# Mutating a minibinder against a bacterial helix-turn-helix regulator

The target was a bacterial helix-turn-helix transcriptional regulator.

Target sequence: MSKPIPRECSIADALDLVGERWTLLVVRELSHGVRRFDQIVRNTGTSRDILTVRLRKLEAVGAVRRELYSTRPPRYEYHLTPAGAELCDVLITLMQWGDKHLNPEDPPLRWQHSCGNTLEPEVVCRHCGEKAREGAHSPSGRGALTEPVRVGES

Starting binder sequence: GPIARLDELAAEKRVLFEQVEDLDRRIAAARDGGEAARLRARRDAVYDEIEVIHHEVYDTHGELEAESPEAYQEYLERNEGPALYQ

Modelled complex:
């Protein structure tokens, strides 16, 4: 007997990339300008073999690119592409959630924003500025939830 | 082939990490800052060699995957284990 097919979801697709341990922390380092392999290892605490696999996956989807910065011996820097840089918004939101729910008394890191305040991100609908979560409704498309109808069931 | 090359690179890496461990012990035992600084410079040079190996490992992973995605997946499961997929 086959297992049920999970509901199609872009979040599930993203998690195939970023849901593996270390991947978002690698993106975090790249977003902070850390570009050298050994520096990323030190700052994330991952193994070098795991980092190799994570960086290759990120490169394969176009979120990261390598750049040669030395030829004798060959050495590379790693950069976020524009697509990879969009993951920084995910990181900022995830950090806010972690600060609020997991480190409420002493968040380990705070950012200032160019507006002069401590960074407080919010996800909004760009058409109206209202909070996206409060106004989202009526899902459609092949990933919309479908349940069997149970007529007559008590 | 790529698998044999990866085995060679892993062996080279082990030797270099043994050198790092020895240098770390000698740094901890150094009698003055000058000796410690020389030992740190040697360790940094060994780390530079390790970095070059990791870039070659990176490329060799790509070569193996291009030859056979199935063989590459089997290699990862055999050598890296479930930690890569957790």
């Amino acid at each position: 007997m086959s297992k049920p097919i999970p509901r199609e979801c872009s979040i599930a697709d993203a998690l195939d990339l970023v849901g593996e341990r270390w991947t978002l922390l690698v993106v975090r380092e790249l977003s902070h300008g850390v570009r050298r392999f050994d520096q990323i290892v030190r700052n994330t605490g991952t193994s070098r073999d795991i980092l190799t696999v994570r960086l290759r996956k990120l490169e394969a989807v176009g979120a990261v690119r390598r750049e040669l910065y030395s030829t004798r011996p060959p050495r590379y820097e790693y950069h976020l592409t524009p697509a990879g840089a969009e993951l920084c918004d995910v990181l900022i939101t995830l950090m806010q959630w972690g600060d609020k729910h997991l480190n409420p008394e002493d968040p380990p890191l705070r950012w200032q924003h160019s507006c002069g305040n401590t960074l407080e991100p919010e996800v909004v609908c760009r058409h109206c500025g209202e909070k996206a979560r409060e106004g989202a409704h009526s899902p459609s498309g092949r990933g919309a939830l479908t349940e069997p109808v149970r007529v007559g069931e008590s | 082939g790529p698998i044999a090359r990866l085995d060679e690179l892993a062996a080279e890496k082990r030797v270099l990490f043994e050198q790092v461990e020895d240098l770390d012990r000698r740094i901890a035992a150094a009698r003055d800052g000058g000796e410690a600084a020389r030992l740190r410079a040697r360790r940094d040079a060994v780390y530079d060699e390790i970095e070059v190996i990791h870039h070659e490992v990176y490329d060799t992973h790509g070569e193996l995957e291009a030859e056979s995605p199935e063989a590459y997946q089997e290699y990862l499961e055999r050598n890296e284990g479930p930690a890569l997929y957790q």

All structures and outcomes here came from computer prediction, and none from a laboratory measurement.

## Round 1: H61D/G62E/Y72W

H61D/G62E/Y72W ranked worse than the starting design, which remained the incumbent. In the binder's second helix, His61 had rested against the target's Thr52 and Arg56, while Gly62, like Tyr72 in the third helix, had only grazed Arg56. Acids might seem good partners for an arginine, but the variant could not be placed reliably, and no single mutation could be blamed.

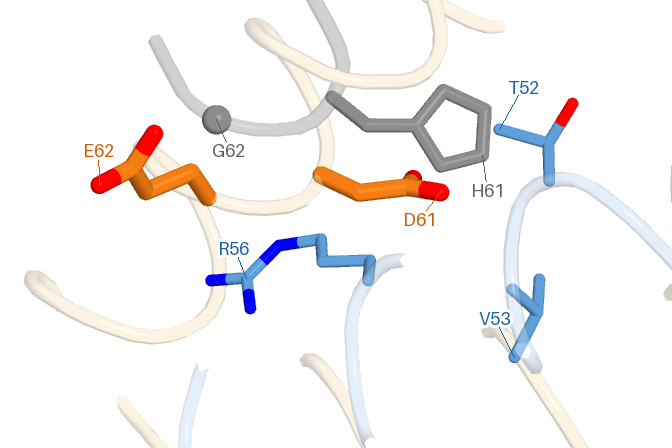
H61D and G62E near the target's Thr52, Val53 and Arg56, with old side chains gray, new ones orange and target residues blue. Each close-up shows one of several predicted models, with close polar atoms joined by dashes; a bond that most other predictions lack is treated as absent in the text.

## Round 2: E51I

With E51I, computed binding went down. Glu51, in the binder's second helix, had hydrogen-bonded to Tyr69 on a target strand. An isoleucine side chain cannot make that bond, which may be why the prediction found no dependable arrangement for the complex.

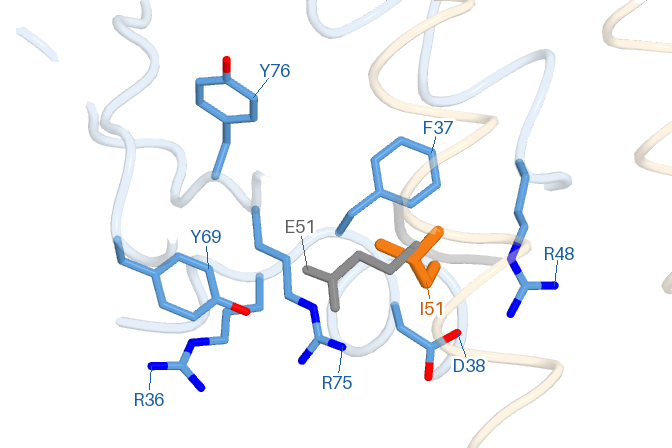
E51I with the target's Phe37, Asp38, Tyr69 and Arg75.

## Round 3: L84M

L84M left the ranking about where it was and was not kept. In the binder's C-terminal loop, Leu84 had lain against the target's Ile50 and Val53 and made a backbone hydrogen bond to Arg54. Methionine, similarly sized and hydrophobic, did the same.

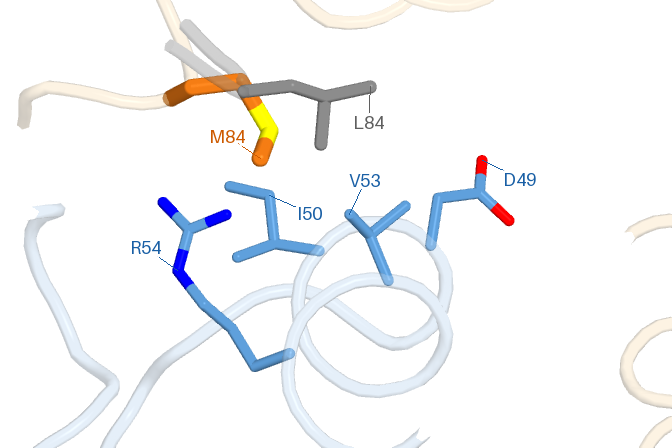
L84M beside the target's Ile50, Val53 and Arg54.

## Round 4: Y58I

Y58I was a poorer predicted binder than the incumbent. Tyr58, in the binder's second helix, had nestled among the target's Thr52, Leu55, Arg56, Arg66 and Tyr78 and hydrogen-bonded to Glu59. The shorter, branched isoleucine presumably could not span this site, and its binding mode was left uncertain.

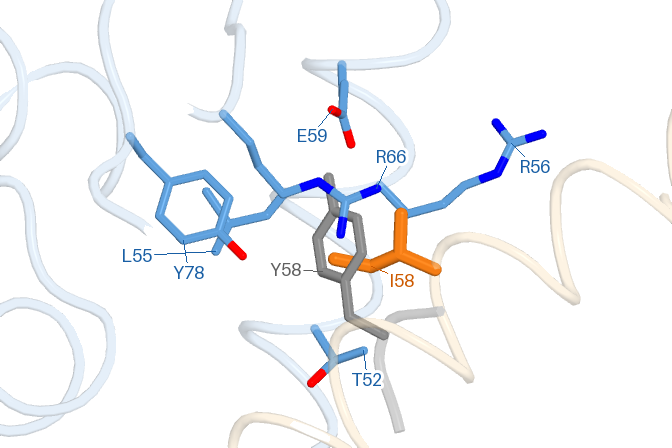
Y58I among the target's Thr52, Leu55, Arg56, Glu59, Arg66 and Tyr78.

## Round 5: H61Y

H61Y outperformed the starting design in silico by a wide margin and became the incumbent. The binder's Tyr61 kept the histidine's contacts with the target's Thr52 and Arg56 and also reached Val53, so the larger ring probably covered this helix face more fully. Other contacts shifted too: the binder's Tyr47 met the target's Arg48, and its Glu51 exchanged the bond to Tyr69 for a position by Phe37 and Asp38.

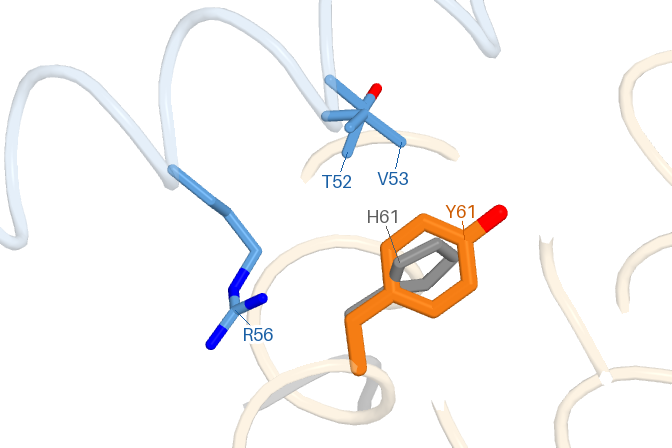
H61Y against the target's Thr52, Val53 and Arg56.

## Round 6: E51M

Computed binding fell sharply with E51M. The binder's Glu51 now lay against the target's Phe37 and close to the like-charged Asp38, apparently an inviting place for a neutral, hydrophobic residue. Yet methionine, like isoleucine, gave no trustworthy complex, suggesting that the polar side chain mattered more than those contacts implied.

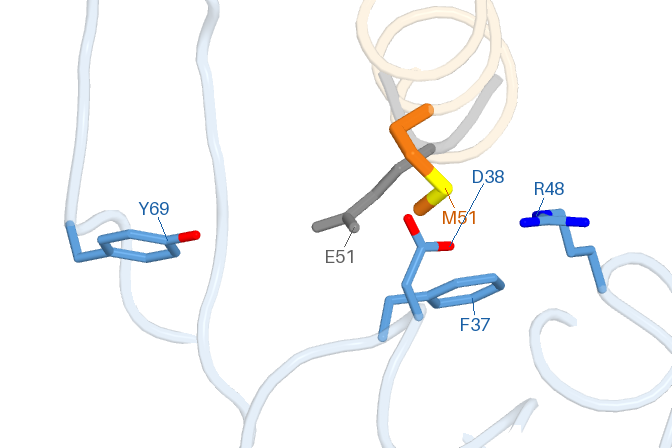
E51M near the target's Phe37, Asp38, Arg48 and Tyr69.

## Round 7: L76G

L76G ranked far worse than the incumbent. Leu76, in the binder's third helix, had leaned on the target's Val53. Glycine removes that hydrophobic side chain and tends to destabilize helices, and either effect could explain why the model failed to settle on a pose.

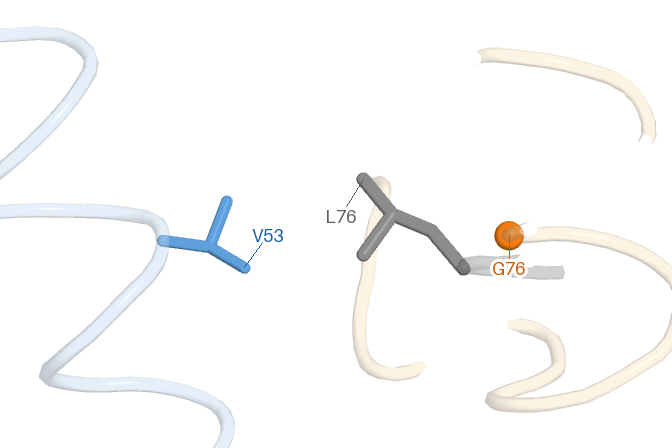
L76G opposite the target's Val53.

## Round 8: L76F

L76F was expected to hurt binding, and leucine stayed. The binder's Phe76 still touched the target's Val53, so the contacts alone did not explain the decline. Taken with the glycine result, it hinted that this spot suited a medium-sized aliphatic side chain.

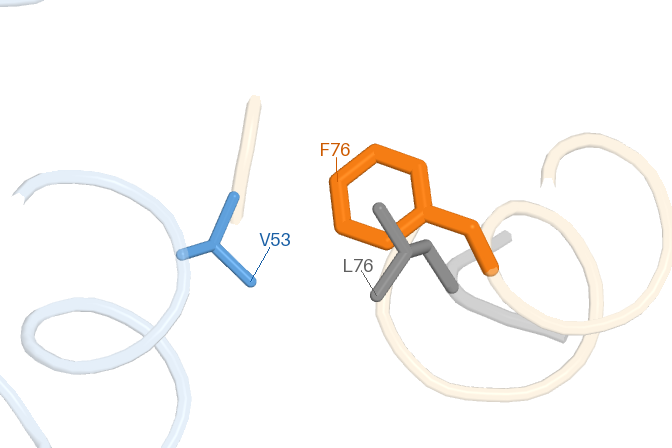
L76F next to the target's Val53.

## Round 9: K13R

K13R raised computed binding and joined H61Y in the incumbent. Lys13, in the binder's first helix, had formed a salt bridge with the target's Asp49, and arginine preserved it, perhaps with better geometry from its longer reach and flat guanidinium group. Meanwhile the binder's Ile50 replaced Tyr47 against the target's Arg48, and its Glu51 regained the hydrogen bond to Tyr69.

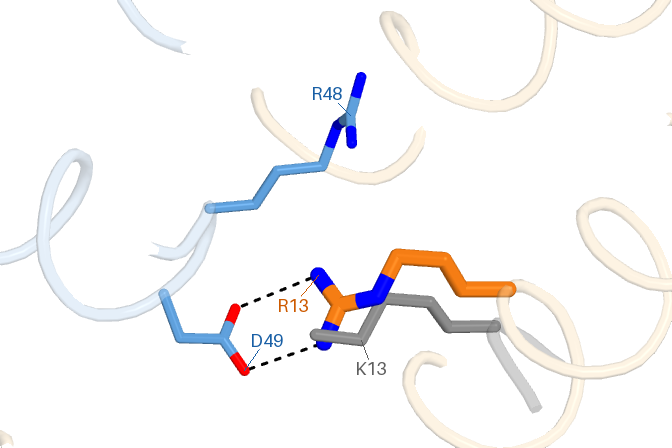
K13R with the target's Arg48 and Asp49.

## Round 10: H55N

H55N underperformed badly in silico. His55, in the binder's second helix, had lain against the target's Arg75, Tyr76 and Tyr78 and hydrogen-bonded to the Tyr76 backbone. Asparagine still touched Tyr76 but bonded to the backbone of Pro74 instead and lost the other packing. The imidazole seemed to supply both a flat surface and a well-placed polar atom for this strand.

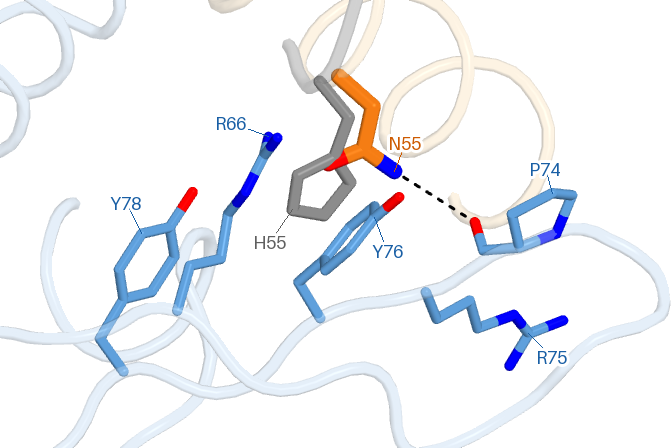
H55N beside the target's Pro74, Arg75, Tyr76 and Tyr78.

## Round 11: Y58H/D59T/Q86H

Y58H/D59T/Q86H was a much poorer predicted binder. It altered the binder's well-packed Tyr58, removed the charge with which Asp59 had paired with the target's Arg66, and replaced the terminal Gln86, which had bonded backbone to backbone with the target's Arg21. No reliable complex emerged, and the three effects could not be separated.

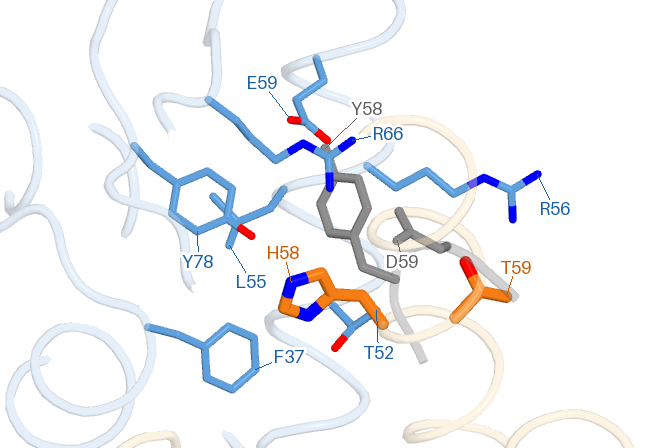
Y58H and D59T near the target's Leu55, Arg56, Glu59, Arg66 and Tyr78.

## Round 12: H54Y/Y58F/E65R

H54Y/Y58F/E65R ranked below the incumbent. All three sites lay in the binder's second helix. His54 had touched the target's Phe37 and hydrogen-bonded to Thr52 and Tyr78, whereas Tyr54 kept Phe37 but turned toward Arg48 and bonded to Asp49. The binder's Phe58 retained most of the tyrosine's packing but had no hydroxyl for the target's Glu59, and its Arg65 gave up the salt bridge to Arg56, just brushing Ala60. Any of these polar losses could have contributed.

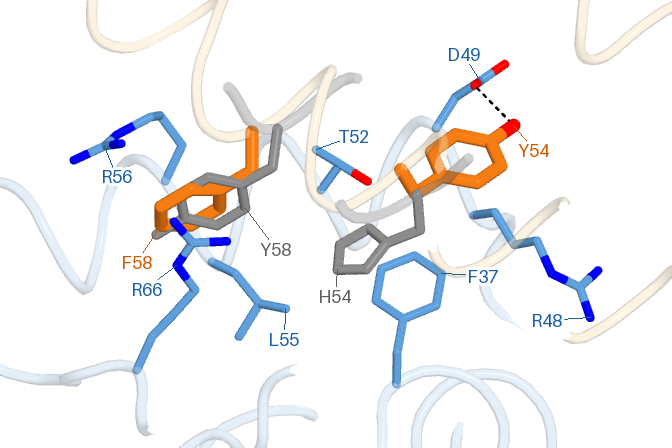
H54Y and Y58F with the target's Phe37, Arg48, Asp49, Thr52 and Arg56.

## Round 13: H55D/D59E/L84Y

With H55D/D59E/L84Y, computed binding dropped steeply. The binder's Asp55 kept only the packing against the target's Tyr76, while its Glu59 maintained the salt bridge to Arg66. In the binder's tail, Tyr84 touched the target's Ile50 and Val53 but lacked the backbone bond to Arg54. Given the H55N result, losing the histidine was a plausible cause, though it was not isolated here.

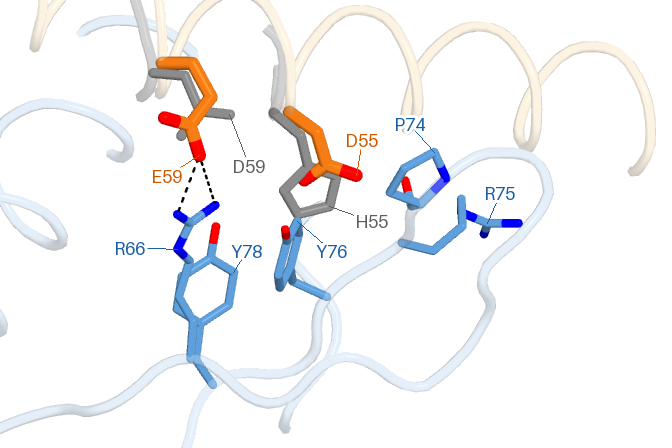
H55D and D59E near the target's Arg66, Arg75, Tyr76 and Tyr78.

## Round 14: Y58Q

Y58Q was expected to hurt binding severely, and its placement on the target was unresolved. Glutamine could in principle hydrogen-bond to the target's Glu59, but it has no ring to lay against Leu55, Arg56 and Tyr78. The binder's position 58 appeared to need tyrosine's broad aromatic face, possibly along with its hydroxyl.

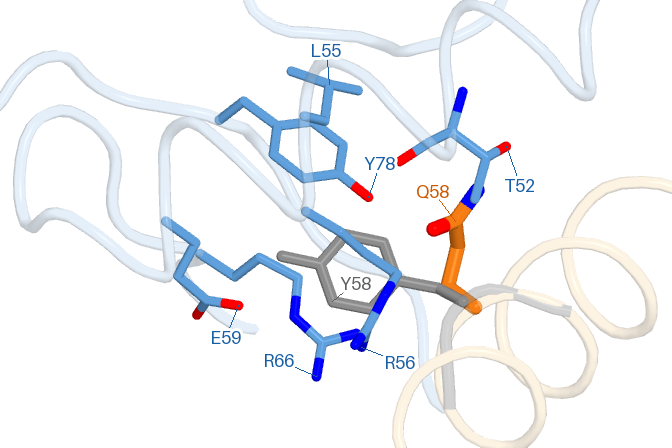
Y58Q laid onto the earlier design's pose, among the target's Leu55, Arg56, Glu59 and Tyr78.

## Round 15: R13Q

R13Q underperformed the incumbent in silico. The binder's Arg13 had paired with the target's Asp49, whereas neutral glutamine lost that salt bridge and only skimmed Arg48. Since lysine and arginine had both made the pair, positive charge was probably what this position contributed.

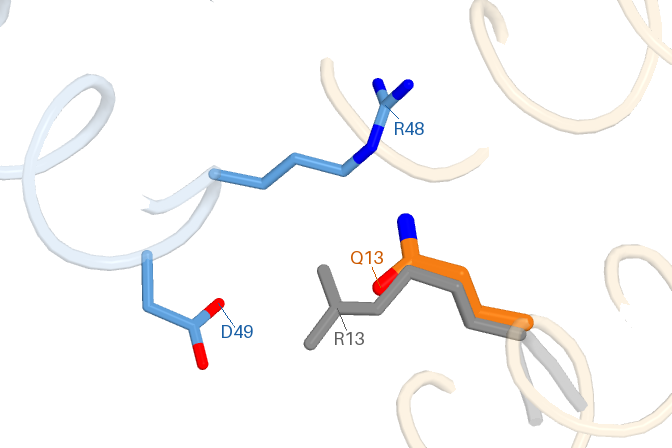
R13Q near the target's Arg48 and Asp49.

## Round 16: V52I/E56Q/E80I

V52I/E56Q/E80I was a better predicted binder, and all three mutations entered the incumbent. In the binder's second helix, Ile52 touched the target's Pro73 and Arg75 as valine had, and position 56 had no lasting target contact before or after. In the third helix, Glu80 had sat against the target's Ile50, close to the like-charged Asp49, and Ile80 contacted both without that repulsion. The binder's Gln86 also gained a backbone bond to the target's Arg54. Relief of the charge clash was an attractive explanation, but E80I was never tested alone.

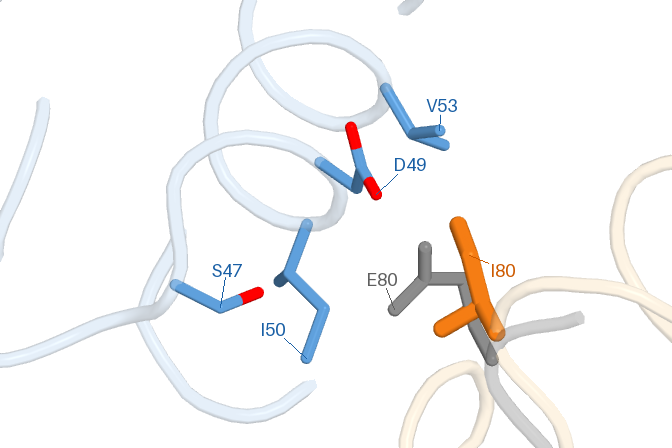
E80I beside the target's Ser47, Asp49, Ile50 and Val53.

## Round 17: R13K/E51Q/L84A

R13K/E51Q/L84A ranked far worse. The binder's Lys13 still paired with the target's Asp49, although lysine had been the less favored residue earlier, and its Ala84 kept the backbone bond to Arg54. Gln51 escaped the repulsion from the target's Asp38, bonding to that residue's backbone and touching Phe37, but let go of Tyr69. The binder's His54 also shifted away from the target's Thr52 and Tyr78. The cost could not be assigned to one mutation.

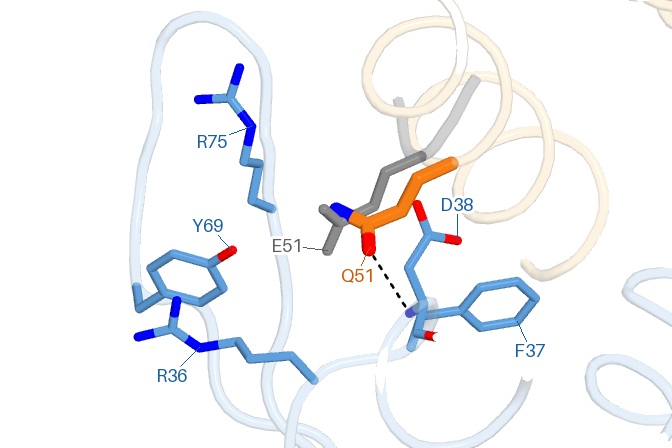
E51Q with the target's Phe37, Asp38, Tyr69 and Arg75.

## Round 18: Y72V

Y72V sent computed binding down a long way. Tyr72, in the binder's third helix, had made only glancing contact with the target's Val53 and Arg56, and valine actually packed against Val53, so the local contacts did not explain the result. The binder's Tyr61 gained contact with the target's Asp49 and its His54 lost the bond to Thr52, suggesting that Tyr72 had helped hold the binder's helices in position.

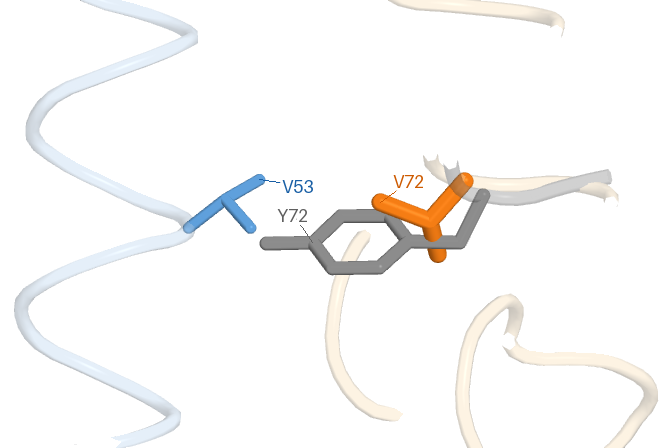
Y72V near the target's Val53, with the old binder laid onto the new pose.

## Round 19: E65R

E65R was a far poorer predicted binder than the incumbent, with no convincing docked structure. The binder's Glu65 had formed a salt bridge with the target's Arg56, and the reversal presumably replaced attraction with repulsion. Round 12 had lost the same bridge, though its accompanying mutations and different background prevented a direct comparison.

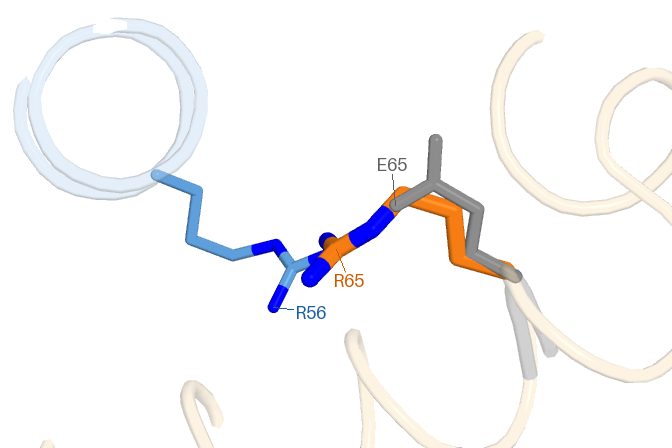
E65R laid onto the earlier design's pose, next to the target's Arg56.

## The final design and what the target wants

The best design, from round 16, carried K13R/V52I/E56Q/H61Y/E80I. It ranked far better than the start, and its interface was predicted with confidence.

Final binder sequence: GPIARLDELAAERRVLFEQVEDLDRRIAAARDGGEAARLRARRDAVYDEIEIIHHQVYDTYGELEAESPEAYQEYLERNIGPALYQ

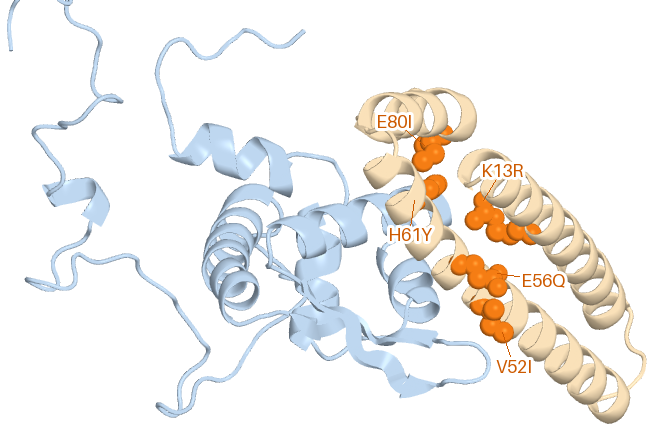
The final complex, with the target pale blue, the binder pale orange and side chains that differ from the start as orange spheres.

The predictions favored an interface carried by ring-bearing side chains on the binder's second helix. Tyr58 filled the site around the target's Leu55, Arg56 and Tyr78 and bonded to Glu59, Tyr61 covered Thr52 and Arg56, and His55 engaged the Tyr76 backbone. The binder's His54 bonded to the target's Thr52 and Tyr78, though it was only changed in combination.

Around this core, the predictions favored complementary charges: arginine at binder position 13 for the target's Asp49, and glutamate at 65 for Arg56. An acid at 59 paired with the target's Arg66 but was not tested alone. Glutamate at 51 was preferred despite the target's nearby Asp38. On the binder's third helix, Leu76 suited the target's Val53, Tyr72 mattered despite its slight contact, and Ile80 came with a favorable combination. Position 84 accepted leucine or methionine.

The changes to avoid, by these predictions, were smaller side chains at binder positions 55, 58 and 72, hydrophobic ones at 51, glycine or phenylalanine at 76, and loss of the positive charge at 13 or reversal of the charge at 65.